User: The target is a redoxin domain-containing protein from Pseudoclavibacter: MITTLPPFALPDQFGAVVRREDLAGPICLVFYPHAFTPVCTGELDRLAAAHDRFHAAGVHLLAASTDPVSALAAWHRATPRPFPLLSDFWPHGALAAACEAFDPATGDARRVSLWADADGRVVDRVSSPAGSPRPGEWYERMLRAASPAAQPRAGTPPTGASEAAPAGAPGGPGRI

The starting design is a 65-residue minibinder: GLTPEERRDFRRFQRRMFRFLAEARRNGIEIPRDVVEDHVEEFARHAGGRIDEEELRRLKAELAR

Modelled complex:
Amino acid sequence: MITTLPPFALPDQFGAVVRREDLAGPICLVFYPHAFTPVCTGELDRLAAAHDRFHAAGVHLLAASTDPVSALAAWHRATPRPFPLLSDFWPHGALAAACEAFDPATGDARRVSLWADADGRVVDRVSSPAGSPRPGEWYERMLRAASPAAQPRAGTPPTGASEAAPAGAPGGPGRI
Amino acid sequence: GLTPEERRDFRRFQRRMFRFLAEARRNGIEIPRDVVEDHVEEFARHAGGRIDEEELRRLKAELAR
Repeated sequence: MITTLPPFALPDQFGAVVRREDLAGPICLVFYPHAFTPVCTGELDRLAAAHDRFHAAGVHLLAASTDPVSALAAWHRATPRPFPLLSDFWPHGALAAACEAFDPATGDARRVSLWADADGRVVDRVSSPAGSPRPGEWYERMLRAASPAAQPRAGTPPTGASEAAPAGAPGGPGRI
Repeated sequence: GLTPEERRDFRRFQRRMFRFLAEARRNGIEIPRDVVEDHVEEFARHAGGRIDEEELRRLKAELAR
């Protein structure tokens, strides 16, 4: 089981490169098999609905699949979500494999979510079998532990990442 | 010719492309032809031009059906 989130520099659905070293604060990294999967669509929609809570806790919510950027862009156009959809397409599945979340038989990422603290240490992970959503209570527990209201005051990461969203991007309802 | 591993990777990509389009259609989402062709070209760029142009043309035609 990995203990440190590996480095990455992957494009999101807009083609913008998201680099591990540029993300200040905790990271929730959600692997999923591919765009349009019914179970993952429901999971990502619930995460989108909760995105304000991730932002308030200073947590970077990221989703990753082995789809190419063009597929993720089409999916985002159809269903906008307020967090990056990382393309782990080339080298194929390299981030997923480094996170022990790659299925070489299908070329898909597995249904694995990782929670890393601000230092990149993996605090916990959750997985689910095909066809079954990851338990929402796992995300609730992780968010509660990271919430400023549940802990003595610690520095909240700056909100500059949401303010740095491209001004010319199509107006997504999930911009914070 | 492709090596056996490269052929396996190309077949895997083909299956994943047909799956992508089938799932988009099931969700009522129309994928424009130029987007489909961009997917194929994105894969071909990483394959270093090793895939025969005729195979790529046939794949694009099959995906457009």

Where do they meet?

Model: The site is mostly target loops, with exposed aromatics (H34, F36, F89, W90), acidic D67 and D108, and the P104–G107 stretch, plus helical S70 and A71. The binder faces it with its first two helices and their connecting loop. Every structure and binding change here comes from a computational model, and none is measured.

User: The first step mutates the binder at A47Q. What happens?

Model: A47, in helix 2, has no stable target contact. Predicted affinity falls, so the starting design remains the current lead. Q47 finds no partner either. Binder R16 gains contact with target G107, but binder E42 loses target P68 and its hydrogen bonds to V69 and S70, perhaps reflecting a shift of the helix.

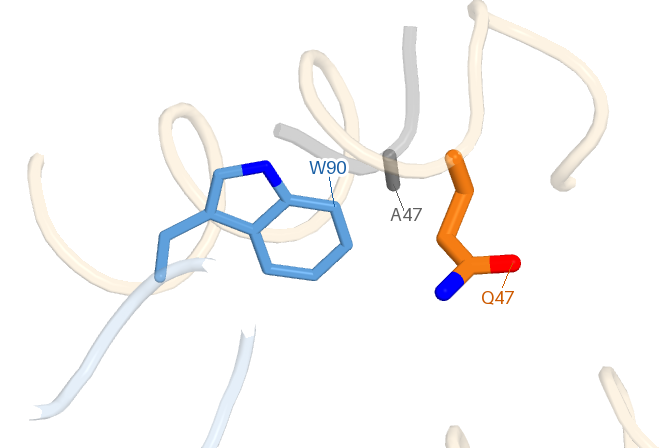
A47Q near target W90, with the old side chain gray, the new one orange and target residues blue. Only one of the repeated predictions is pictured each time, with dashes for its possible hydrogen bonds; the discussion ignores those that don't recur across predictions.

User: And G48K, next door?

Model: This loop glycine makes no lasting contact with the target. The mutation is predicted to be deleterious. K48 makes none either, and binder N27 loses target F36. The loop may need glycine's flexibility, though the contacts don't establish that.

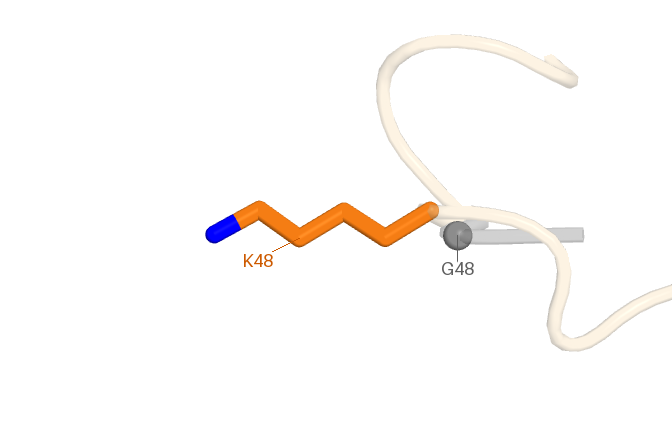
G48K, with no target residue near enough to draw.

User: What about R12Y/R16I/R19Y/F20L, all in helix 1?

Model: R12 hydrogen-bonds to the target's P104 backbone and lies against T106 and G107. R16 hydrogen-bonds to target T66 and forms salt bridges with D67 and D108. R19 meets target H34 and D108, while F20 rests on F36 and A71.

Predicted affinity falls sharply. Y12 keeps the old contacts and adds target H92 and F102, I16 and Y19 touch H34, and L20 reaches D67 and P68 too. The salt bridges are gone, however, and nonpolar contact probably cannot compensate beside the target's aspartates.

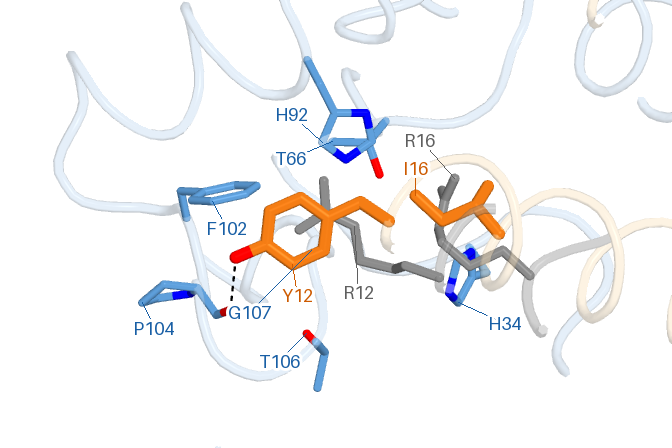
R12Y and R16I with target H34, T66, H92, F102, P104, T106 and G107.

User: How does R12S/R16N/E42F/H46Y fare?

Model: Besides the two arginines, this replaces helix 2's E42, which touches target P68 and F89 and hydrogen-bonds to V69 and S70, and H46, which lies against F89 and W90. The variant is far inferior by the score. It cannot be placed reliably, so its contacts are unknown. Short, neutral serine and asparagine plausibly lack the arginines' reach and charge.

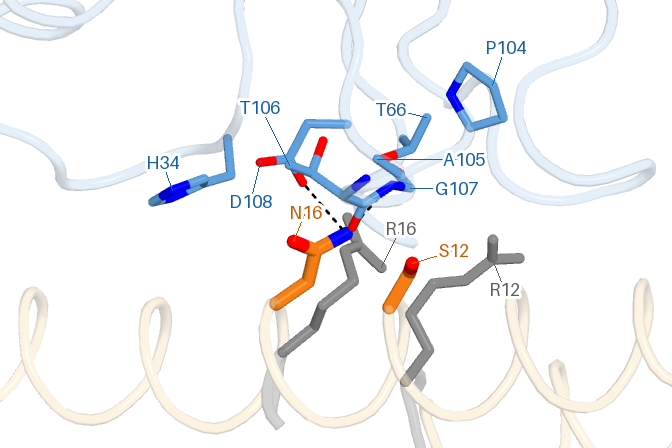
R16N and R12S with target H34, T66, P104–G107 and D108.

User: Next is F20L/E23D/N27H/E42R.

Model: Binder F20, E23 and N27 all touch target F36 from helix 1, while E42 sits by P68 and S70. A large drop in affinity is predicted, and the binding geometry is uncertain. Disturbing both helices' contacts may be too much, but no single mutation can be blamed.

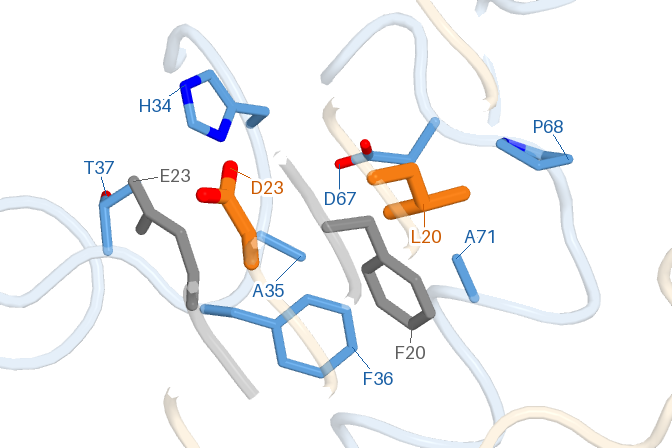
F20L and E23D with target H34–T37, D67, P68 and A71.

User: What does R12S/D38H/H39L/H46L do?

Model: R12 holds the target's P104 loop. In helix 2, D38 grazes target S70, H39 touches P68 and hydrogen-bonds to S70 and the A71 backbone, and H46 meets F89 and W90. The set is predicted to be strongly deleterious, with no dependable placement. Leucine side chains cannot hydrogen-bond as histidine does, which may contribute.

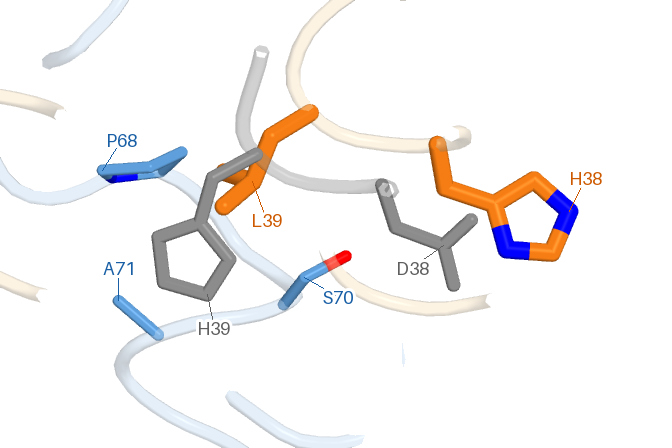
H39L and D38H with target P68, S70 and A71.

User: And R12V/R16Y/R19D/E42Y?

Model: The three arginines engage the target's P104 loop and aspartates, and E42 bonds to V69 and S70. Predicted affinity falls steeply, and the model settles on no clear arrangement. D19 would put negative charge where arginine paired with target D108, so repulsion may add to the loss of salt bridges.

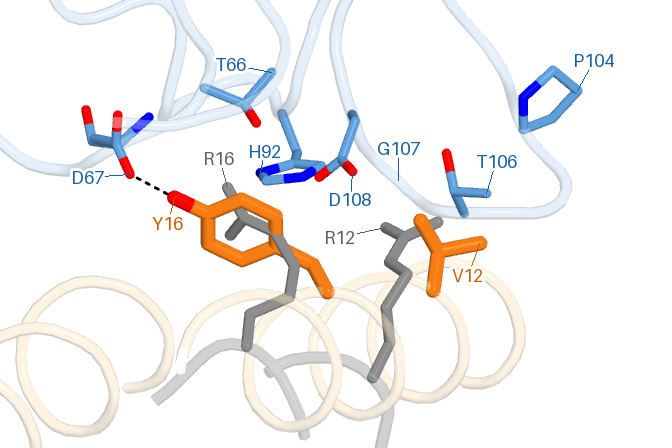
R16Y and R12V with target T66, D67, H92, P104, T106, G107 and D108.

User: What comes of R19Y/A24V/N27Q/I29L?

Model: R19 pairs with target D108 and touches H34. A24, N27 and the loop's I29 gather around target F36, with I29 also reaching A78. By the score this is much inferior, and its position is unresolved. Crowding around F36 or the missing salt bridge could be responsible.

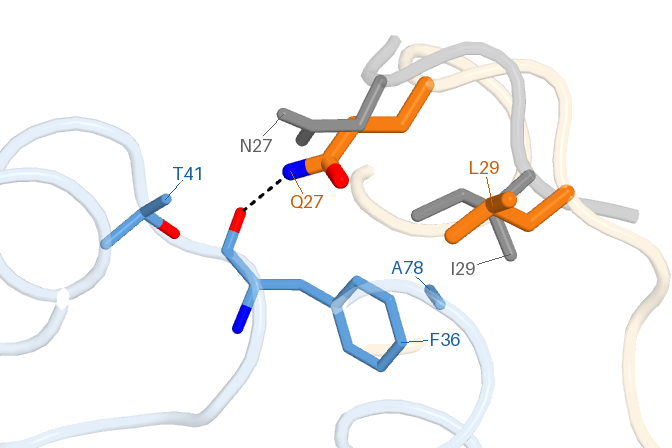
I29L and N27Q with target F36, T41 and A78.

User: How about N27D/I29E/V35A/E42Y?

Model: N27 and I29 contact target F36, V35 in helix 2 brushes S70 and A74, and E42 bonds to V69 and S70. The prediction is strongly deleterious, again without a trustworthy complex. Carboxylates are costly to bury and would probably suit the F36 ring poorly.

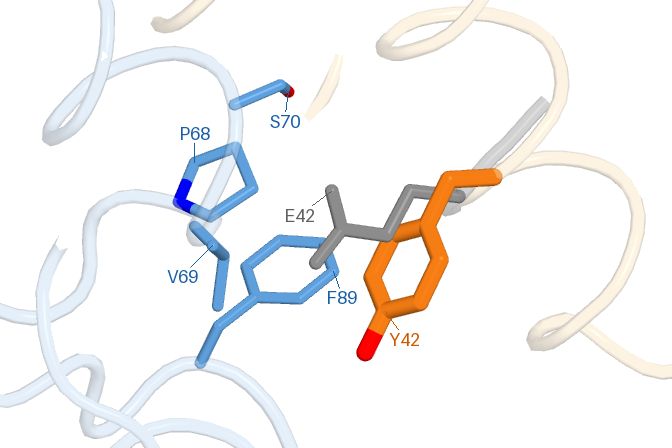
E42Y, overlaid on the earlier design's pose, with target P68, V69, S70 and F89.

User: Then F13H/R19L/E23R/E42I?

Model: F13 in helix 1 touches target F89, as does E42. R19 pairs with target D108, and E23 lies against F36. Predicted affinity falls a long way, and no convincing placement emerges. Losing the polar bonds of R19 and E42 may matter, but there are no new contacts to check that against.

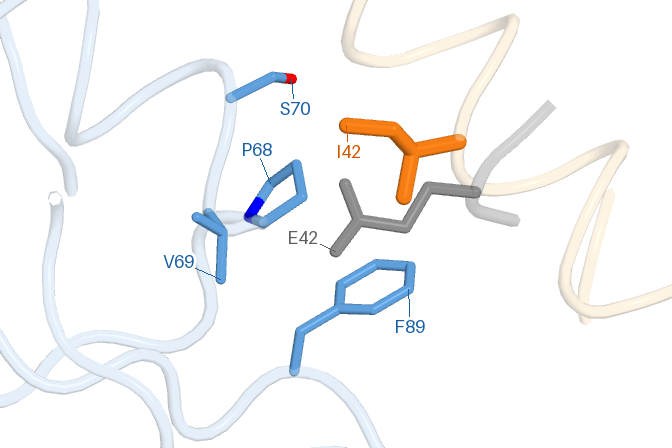
E42I with target P68, V69, S70 and F89.

User: What happens with F20M/N27G/F43Y/A47Q?

Model: F20 touches target F36 and A71, and N27 also touches F36. F43 in helix 2 meets F89, and A47 has no steady partner. Predicted affinity rises, making this the current lead.

M20 now lies against target H34, and G27 skims P38. Y43 spans F89 and W90, with Q47 just reaching W90. Binder R12 adds target A105, while R16 adds H34 and trades its backbone hydrogen bond from T66 to P33. Binder F13 loses F89, and R19 loses H34.

Flexible methionine and broader aromatic contact may let the helices seat better, but no mutation is isolated. A47Q alone is predicted to be deleterious, so it either depends on context or is simply carried along.

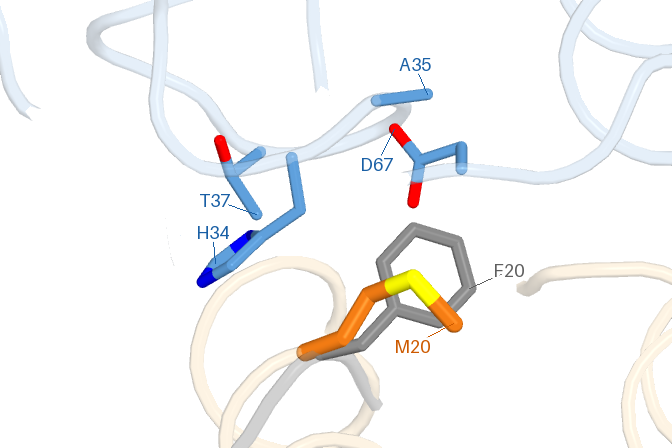
F20M, with the old binder overlaid on the new pose, beside target H34, A35, T37 and D67.

User: From that lead, what does R12A/I29E/Y43F/H46R do?

Model: R12 lies along target P104–G107, I29 touches F36, and Y43 and H46 both meet F89 and W90. This variant is far inferior by the score. A12 loses all steady contact, E29 only grazes F36, and F43 keeps just W90, though R46 retains both rings. Binder R16 shifts toward target H92, T106 and G107, giving up P33, H34 and its T66 hydrogen bond. R12 may normally help keep R16 in place.

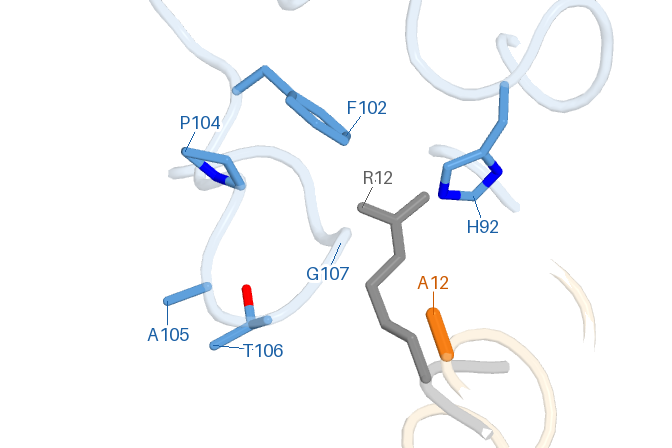
R12A with target H92, F102 and P104–G107.

User: And E23Q/I31T/E42I/Y43F?

Model: In the current lead, E23 touches target T37, the loop's I31 touches F36, E42 meets P68 and F89, and Y43 meets F89 and W90. Together the mutations are predicted to be highly deleterious, leaving the placement in doubt. Smaller, polar threonine may cover F36 less well, though the other mutations could matter as much.

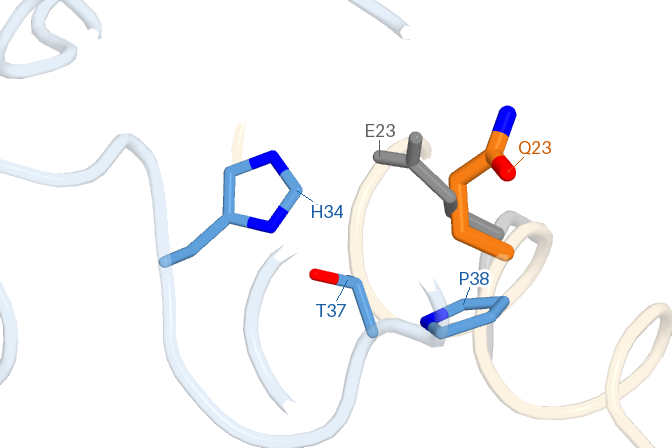
E23Q, overlaid on the earlier design's pose, with target H34, T37 and P38.

User: What about D9R?

Model: D9, early in helix 1, has no persistent target contact. The mutation is predicted to be beneficial and joins the current lead. R9 has no such contact either, so the interface doesn't explain the gain. Reversing the charge might suit the target's acidic patch at a distance.

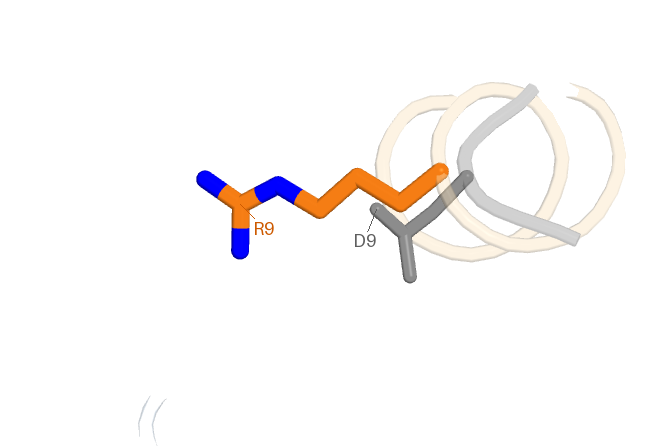
D9R, with no target residue within drawing range.

User: And R12Y by itself?

Model: R12 hydrogen-bonds to the target's P104 backbone and runs along P104–G107. Predicted affinity falls sharply, so the lead stands. Y12 keeps the hydrogen bond and most neighbors but loses A105. Binder M20 also loses target H34, and Y43 loses W90. Arginine's charge and long, flexible shape probably matter beyond that bond, consistent with the poor predictions for variants carrying serine, valine or alanine here.

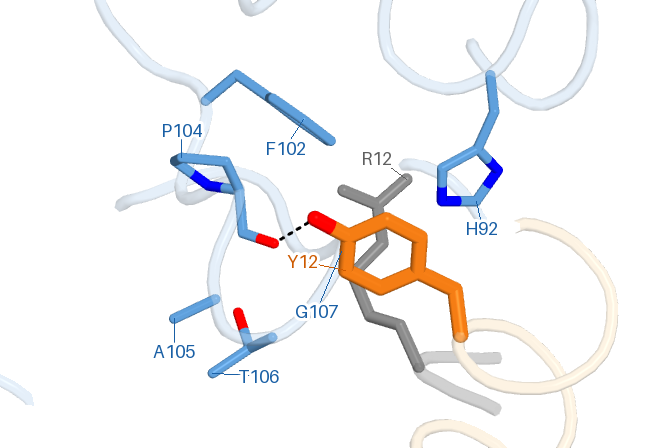
R12Y with target H92, F102 and P104–G107.

User: Which design comes out best overall?

Model: The one carrying D9R/F20M/N27G/F43Y/A47Q, which is far superior to the start by the score and has a confidently predicted interface.

Its sequence is: GLTPEERRRFRRFQRRMFRMLAEARRGGIEIPRDVVEDHVEEYARHQGGRIDEEELRRLKAELAR

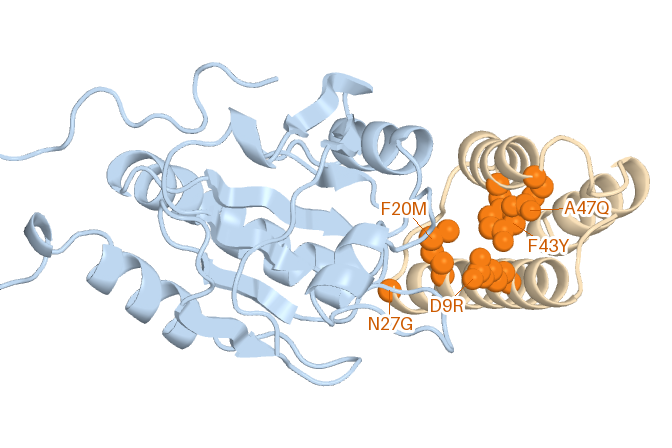
The final complex, with the target pale blue, the binder pale orange and side chains that differ from the start as orange spheres.

User: So what does this target want from a binder?

Model: The predictions favor arginines along helix 1: R12 against the target's P104–G107 loop, R16 pairing with D67 and D108 while hydrogen-bonding to P33 and T66, and R19 engaging T106 and D108. Positive charge at binder position 9 is also favored, without direct contact.

Around target F36 they favor nonpolar side chains, supplied by binder A24, I29, I31 and V35, with flexible M20 against target H34 and E23 against T37. On helix 2, binder H39 and E42 cover target P68 and F89, while the rings of Y43 and H46 meet F89 and W90.

They disfavor tyrosine at binder position 12 and lysine at 48. They also argue against removing the other interface arginines, putting an acid at 29 or replacing E42, though those mutations appear only in combinations, so their individual effects remain uncertain.